Biochemist: The target is a Crp/Fnr family transcriptional regulator: MNKQIWYIQQLDLFKGITKEKLEYIDSLFDMKEYIKREVIFEPGDKNKVFIVKTGIVEIYQLNYSGKKVIIERLLPGSFFGDLGTEGKSELFVEATTNSYVCGLNKDRFFLLISQYPDISAKLMKQLFDRLLQVEKRMSSIASDNVFQRFIKLLLSLGKTKSSGHMEISNQYTHEELSQMLGISRQTVSTIINQLEKKGLIQRKGKLIYFNPSILTSHAD

The starting nanobody is: QVQLVESGGGLVQAGDSLRLSCAASGRTDSLAIMGWFRQAPGKERERVASILTFNGSTDYADSVKGRFTISRDNAKRTLYLQMNTLKPEDTAVYYCAAKDYRGEEYWGQGTQVTVSS

Predicted complex (target, then binder):
């Protein structure tokens, strides 16, 4: 019996797929372990698709000063890579935690999605969700000041709890938040202190808590 | 590297509720999934409920859906199984289990749950 079946079947991408089909799908992948900060994909890489099996990876680029600008963090079940488009990617992908990542070349990726329509649909939804987030960030850059952008970032990182409050369960350093916003770490620290002083966010250990309705009302 | 210790089992009447706890210690920050399994005498071990550590998503066996609730307290490194409306068919040894990011499995010793009619 494949010892990873009960984990893989719980990932949204593979949910509802039978054990026999998962064994075949697994045979299409080349698995590799990446340690924290190891680069998985860099500019110029072509014709490979990756699916995060465990761990967290981040997509970033370097600005003109060489500072990392984080575009997105990807959770298990997410995919990334290149399908041989003519455009040149300027993106890096690296592991932020120790991670297992499944790789497949372009041909095996197309075989996967052609044979499993449910997987194709879920990957399409991921692309649309990711595009929506990019569109929201572009709109925010065009119209929002730094404070408003910070509040929108918190809303995007949070998960809604049964109480209606949002919680950010991943630990983000101030440097990491600065990389997500393209601002200085000091500015991040200043905004966090202001929000906490005003009671708009609360820290409980390493968790950040807030009421999204109240936080949004202060984003003028 | 990860130790799991179950508690909270016992004898209850049909219709009662019971809450199982699983204390996790060691390298728990590397766990990808945690769950509860059960094994009745003469039967194969079956998954009861599981929770993904990275987003809290849960899944349940059909036989317990709506009656059992899995939850996790990150601060206490504790996994819970709330079992409501217990039936004699729920009688089994209940095991806490986890997998790390490499796919290594960890198992507790089990706690007996007996539901009398």

Numbering each chain sequentially, how does the binder sit?

Structural biologist: All structures and binding effects here are computed, and none has been tested experimentally. Binder I33, F37, R47 and S50 surround W6 on a target helix, while CDR2 hydrogen-bonds to target Q10. In CDR3, Y101 and R102 reach target strand residues, including E33 and Y100. This design is our first reference.

Biochemist: What about L to F at position 52, where the CDR2 leucine rests against target Y7 and Q10?

Structural biologist: Predicted affinity is lower. No reliable pose emerges, so crowding by the ring is only a guess.

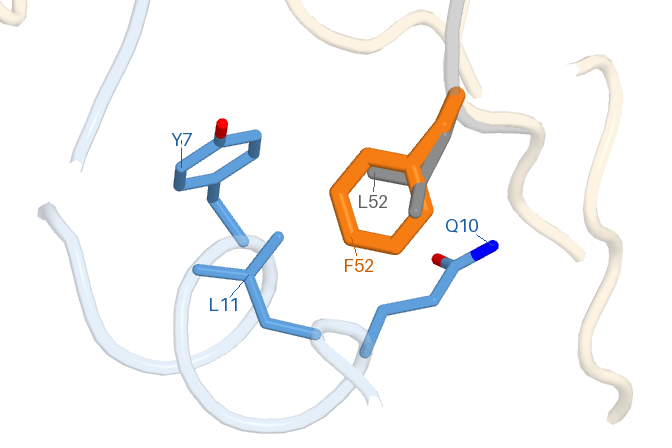
L to F at position 52 is overlaid on the earlier pose near target Y7, Q10 and L11, with the old side chain gray, the new orange and target residues blue. Throughout, dashed lines are the polar contacts of just the one model drawn; the text follows the consensus of the predictions, so the two can differ.

Biochemist: And T to Y at position 58 with Y to R at position 101? The CDR2 threonine grazes target Q10; the original tyrosine hydrogen-bonds to target E33 and T54 and contacts N98 and Y100.

Structural biologist: The pair is predicted to be damaging. Its placement is uncertain, and neither mutation can be singled out.

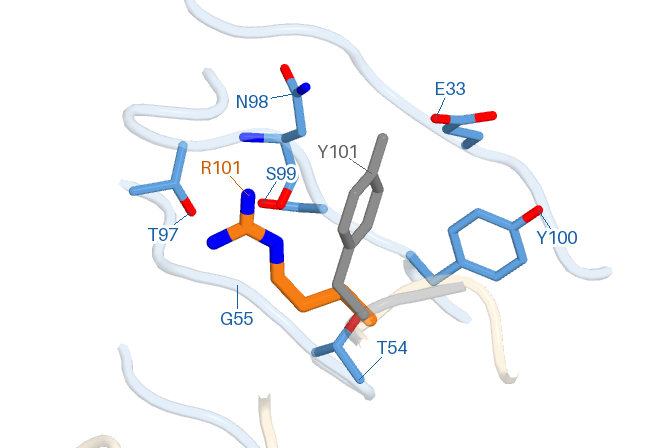
Y to R at position 101 is overlaid on the earlier pose near target E33, T54, N98 and Y100.

Biochemist: N to G at position 55, in CDR2, where asparagine makes no consistent target contact?

Structural biologist: Predicted affinity is lower, with no dependable pose. The contacts don't explain why.

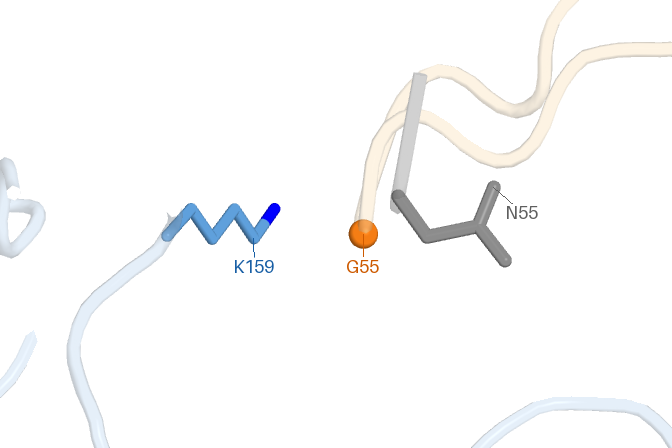
N to G at position 55 is shown with target K159.

Biochemist: S to N at position 50? This CDR2 serine touches target W6 and hydrogen-bonds to Q10.

Structural biologist: That is predicted to be damaging. The variant cannot be placed with confidence; perhaps a larger side chain fits poorly between those residues.

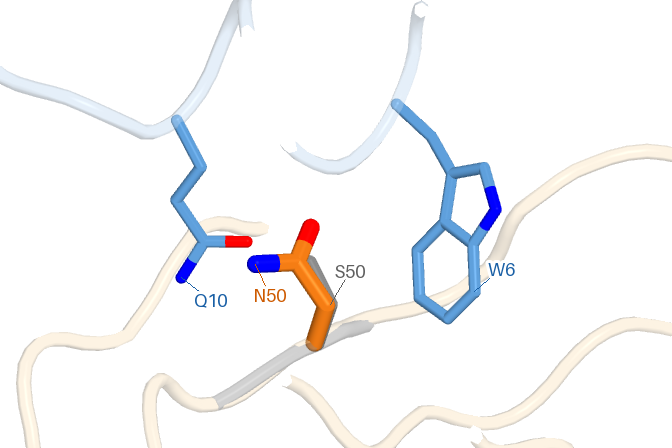
S to N at position 50 is overlaid on the earlier pose beside target W6 and Q10.

Biochemist: K to L at position 99, in CDR3? The lysine only brushes target K3, Q4, W6 and Y7.

Structural biologist: Predicted affinity is much higher, and this becomes the reference. Leucine settles against target Q4 and Y7, and binder L52 gains contact with target L11. A nonpolar side chain probably suits this aromatic helix face better than a charge, which is costly to shield from water.

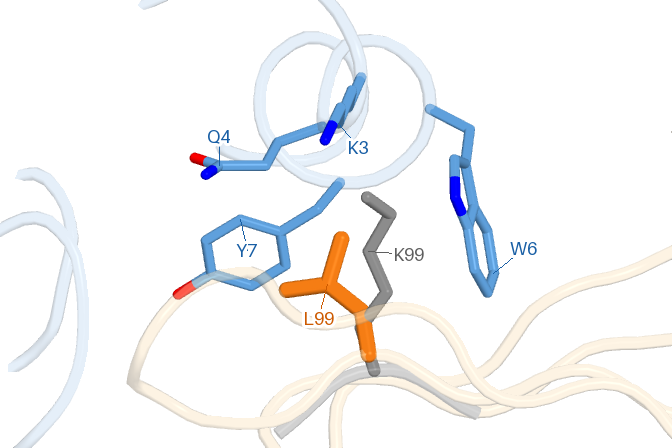
K to L at position 99 is shown with target K3, Q4, W6 and Y7.

Biochemist: R to M at position 27 with G to L at position 103? The CDR1 arginine has no stable target contact, and the CDR3 glycine skims target Q4.

Structural biologist: Together they are predicted to be advantageous, and both enter the reference. Methionine finds no steady partner, while leucine lies against target Q4, Y7 and T54. Binder A97 loses contact with target W6, and binder L99 with target Q4. The added leucine packing may explain the gain, but neither mutation is assessed alone.

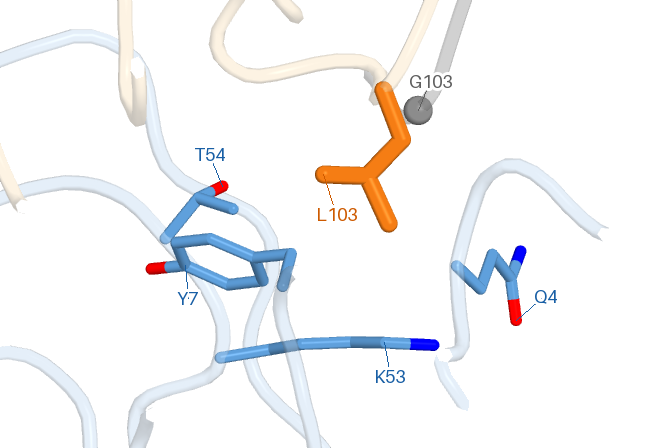
G to L at position 103 is shown with target Q4, Y7, K53 and T54.

Biochemist: I to T at position 33 with R to W at position 102? The CDR1 isoleucine contacts target W6 and Y7; the arginine forms a salt bridge with target E33 and leans on Y100.

Structural biologist: Predicted affinity is far lower, and the pose is unresolved. Tryptophan cannot form that salt bridge, which may matter, though the threonine could also contribute.

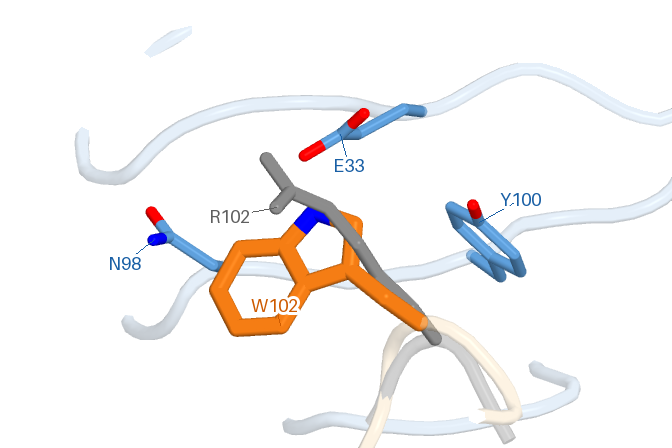
R to W at position 102 is overlaid on the earlier pose near target E33, N98 and Y100.

Biochemist: S to Y at position 50 with Y to A at position 101? The serine engages target W6 and Q10; the original tyrosine engages target E33, T54, N98, S99 and Y100.

Structural biologist: This variant is predicted to be severely damaging. Binder Y50 still meets target W6 and Q10, but binder positions 50 and 57 lose their backbone hydrogen bonds to Q10. Alanine keeps only the backbone bond to target T54. Both patches appear disturbed, so the cost may be shared.

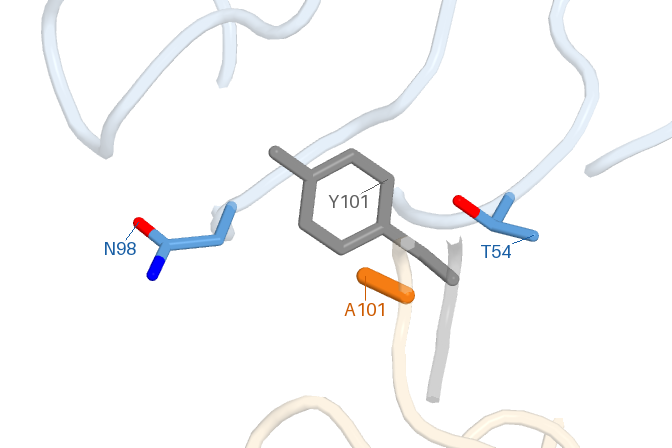
Y to A at position 101 is shown with target T54 and N98, the old binder overlaid on the new pose.

Biochemist: A to K at position 32, where the CDR1 alanine sits against target Y7?

Structural biologist: Predicted affinity is much lower. Lysine hardly reaches that ring, and binder L52 and Y101 lose contact with target L11 and Y100, respectively. It may bring a charge to the interface without a partner.

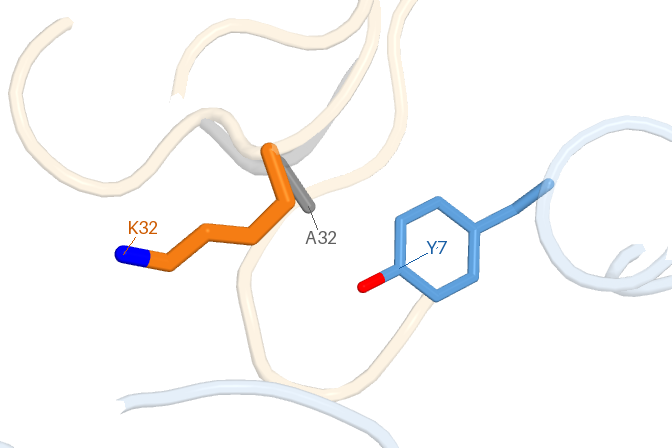
A to K at position 32 is shown with target Y7, the old binder overlaid on the new pose.

Biochemist: L to K at position 99? In the current reference, leucine contacts target K3 and W6.

Structural biologist: The reversal is predicted to be strongly damaging. Lysine touches target W6 and hydrogen-bonds to the K3 backbone, but that apparently cannot replace leucine's nonpolar fit.

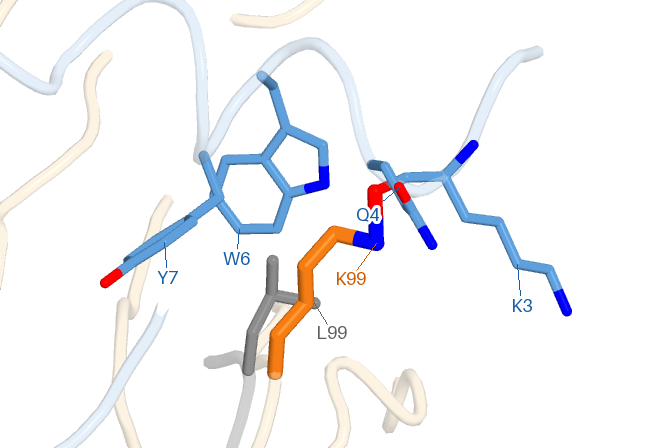
L to K at position 99 is shown with target K3, Q4, W6 and Y7.

Biochemist: I to V at position 51, in CDR2, where isoleucine just grazes target Q10?

Structural biologist: It is predicted to be tolerated, and the reference stays. Valine's contact is equally marginal, so the missing carbon probably matters little.

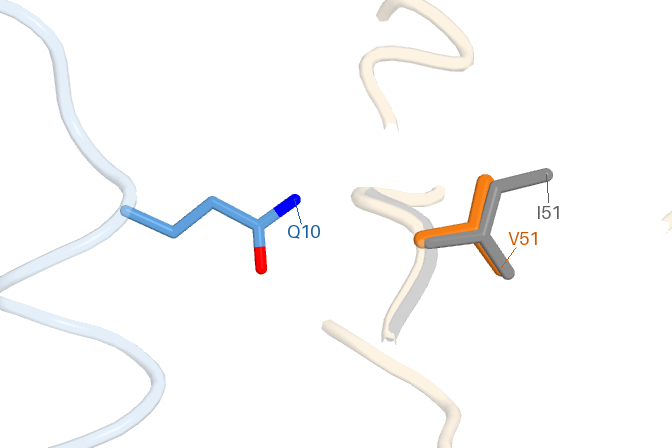
I to V at position 51 is shown with target Q10, the old binder overlaid on the new pose.

Biochemist: I to M at position 33 with Y to L at position 101? Isoleucine meets target W6 and Y7, and tyrosine the patch around target E33.

Structural biologist: Predicted affinity is lower. Methionine keeps both aromatic contacts; leucine touches target T54 and N98 but loses E33, S99 and Y100. Losing tyrosine's hydrogen bond to E33 is a plausible cause, although the mutations aren't separated.

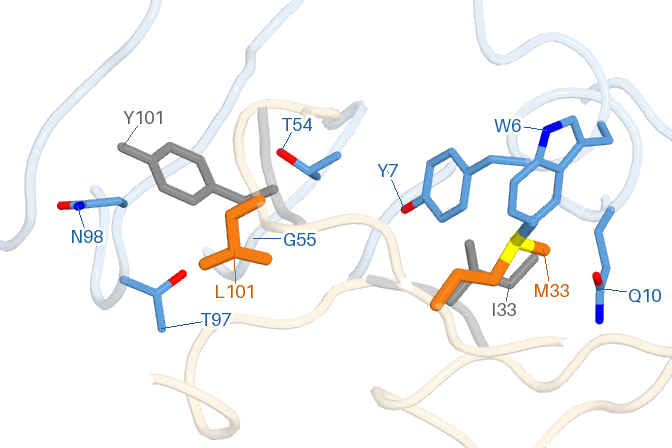
I to M at position 33 and Y to L at position 101 are shown with target W6, Y7, T54 and N98.

Biochemist: What about I to G at position 33 alone, at that same contact with target W6 and Y7?

Structural biologist: Predicted affinity is about unchanged, and the reference keeps isoleucine. Glycine scarcely meets target W6, and some packing elsewhere goes. New contacts may compensate, including binder A32 with target T54 and binder L99 with target Y7.

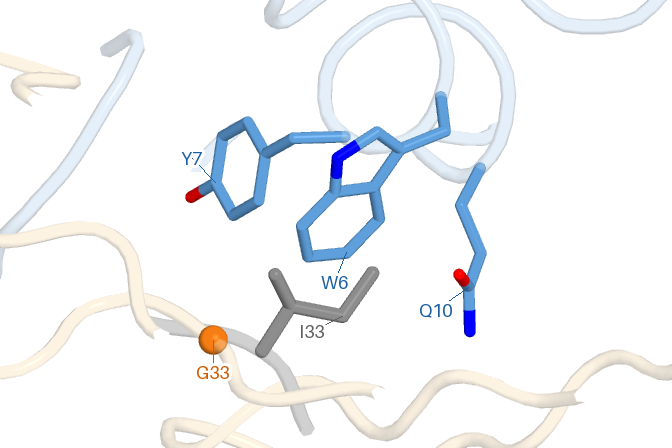
I to G at position 33 is shown with target W6, Y7 and Q10.

Biochemist: L to T at position 52, where leucine now contacts target Y7, Q10 and L11?

Structural biologist: This is predicted to be tolerated, but isn't carried forward. Threonine retains only target Q10, while binder F54 picks up target Y7, possibly offsetting the loss. The position seems to accept a smaller residue more readily than phenylalanine.

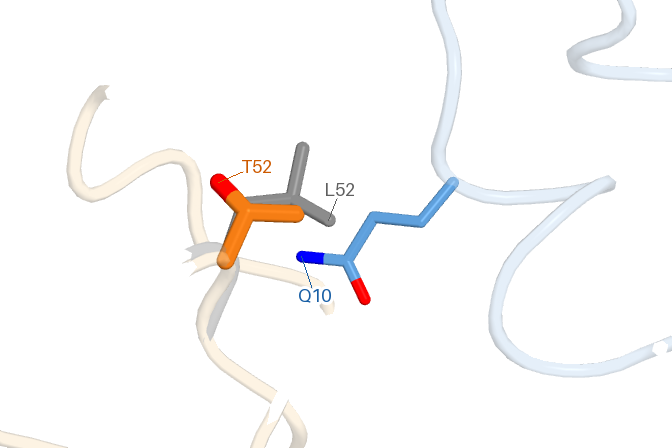
L to T at position 52 is shown with target Q10, the old binder overlaid on the new pose.

Biochemist: A to Q at position 32, replacing the alanine against target Y7?

Structural biologist: That is predicted to be advantageous, giving a new reference. Glutamine contacts target Y7 and T54 and hydrogen-bonds to the G55 backbone. Binder F54 and L99 also gain contact with target Y7. A neutral amide probably supplies reach and hydrogen bonding without lysine's charge.

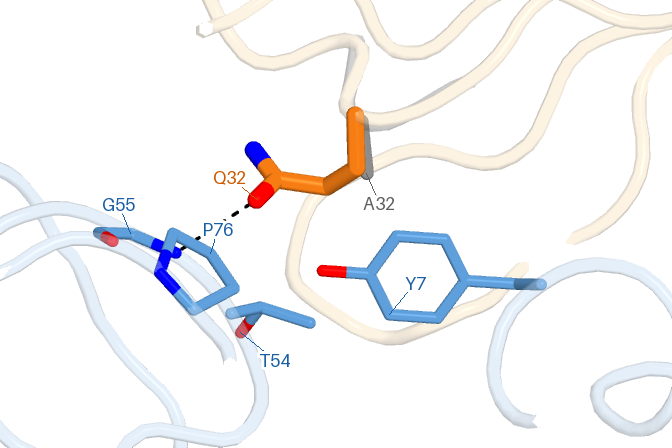
A to Q at position 32 is shown with target Y7, T54, G55 and P76.

Biochemist: L to Q at position 99, where leucine now lies against target W6 and Y7?

Structural biologist: Predicted affinity is lower, so leucine stays. Glutamine touches and hydrogen-bonds to target W6 but loses Y7. As with lysine, a polar bond seems a poor trade for hydrophobic packing.

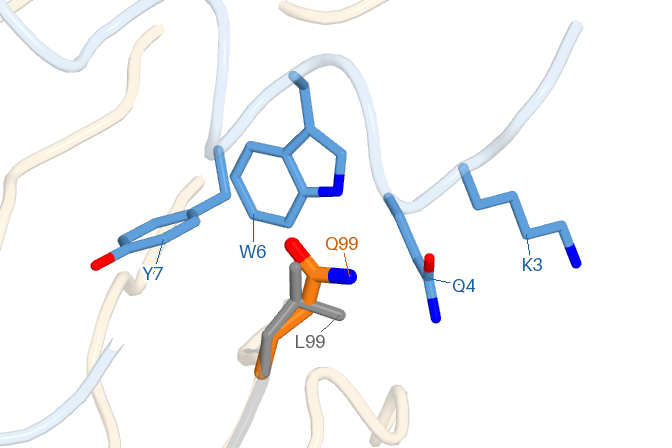
L to Q at position 99 is shown with target K3, Q4, W6 and Y7, the old binder overlaid on the new pose.

Biochemist: Which design is best overall?

Structural biologist: The binder carrying M27, Q32, L99 and L103, with a confidently modeled interface and much higher predicted affinity than the start: QVQLVESGGGLVQAGDSLRLSCAASGMTDSLQIMGWFRQAPGKERERVASILTFNGSTDYADSVKGRFTISRDNAKRTLYLQMNTLKPEDTAVYYCAALDYRLEEYWGQGTQVTVSS

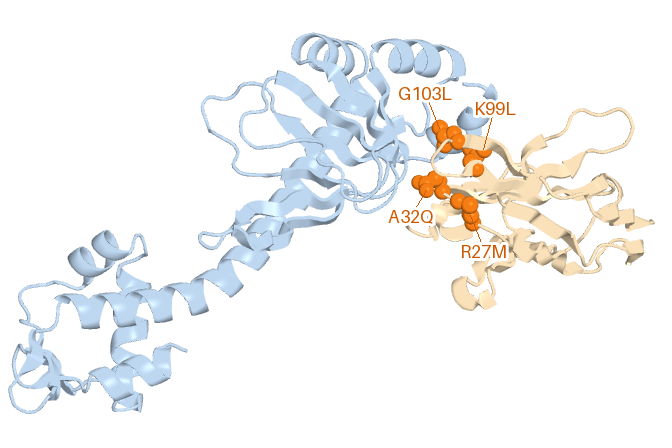
The final complex shows the target pale blue, the binder pale orange and side chains differing from the start as orange spheres.

Biochemist: So what does this target want from a binder?

Structural biologist: The predictions favor nonpolar coverage of target W6 and Y7, with leucine at binder position 99 and probably 103, plus glutamine at binder 32 to reach the target backbone. They favor keeping the binder's small S50 beside target Q10, and its Y101 and R102 for a hydrogen bond and salt bridge to target E33, though evidence for those two comes from paired mutations. Binder positions 33, 51 and 52 can accept certain smaller residues. The binder changes to avoid are lysine at 32, lysine or glutamine at 99, asparagine at 50, phenylalanine at 52 and glycine at 55.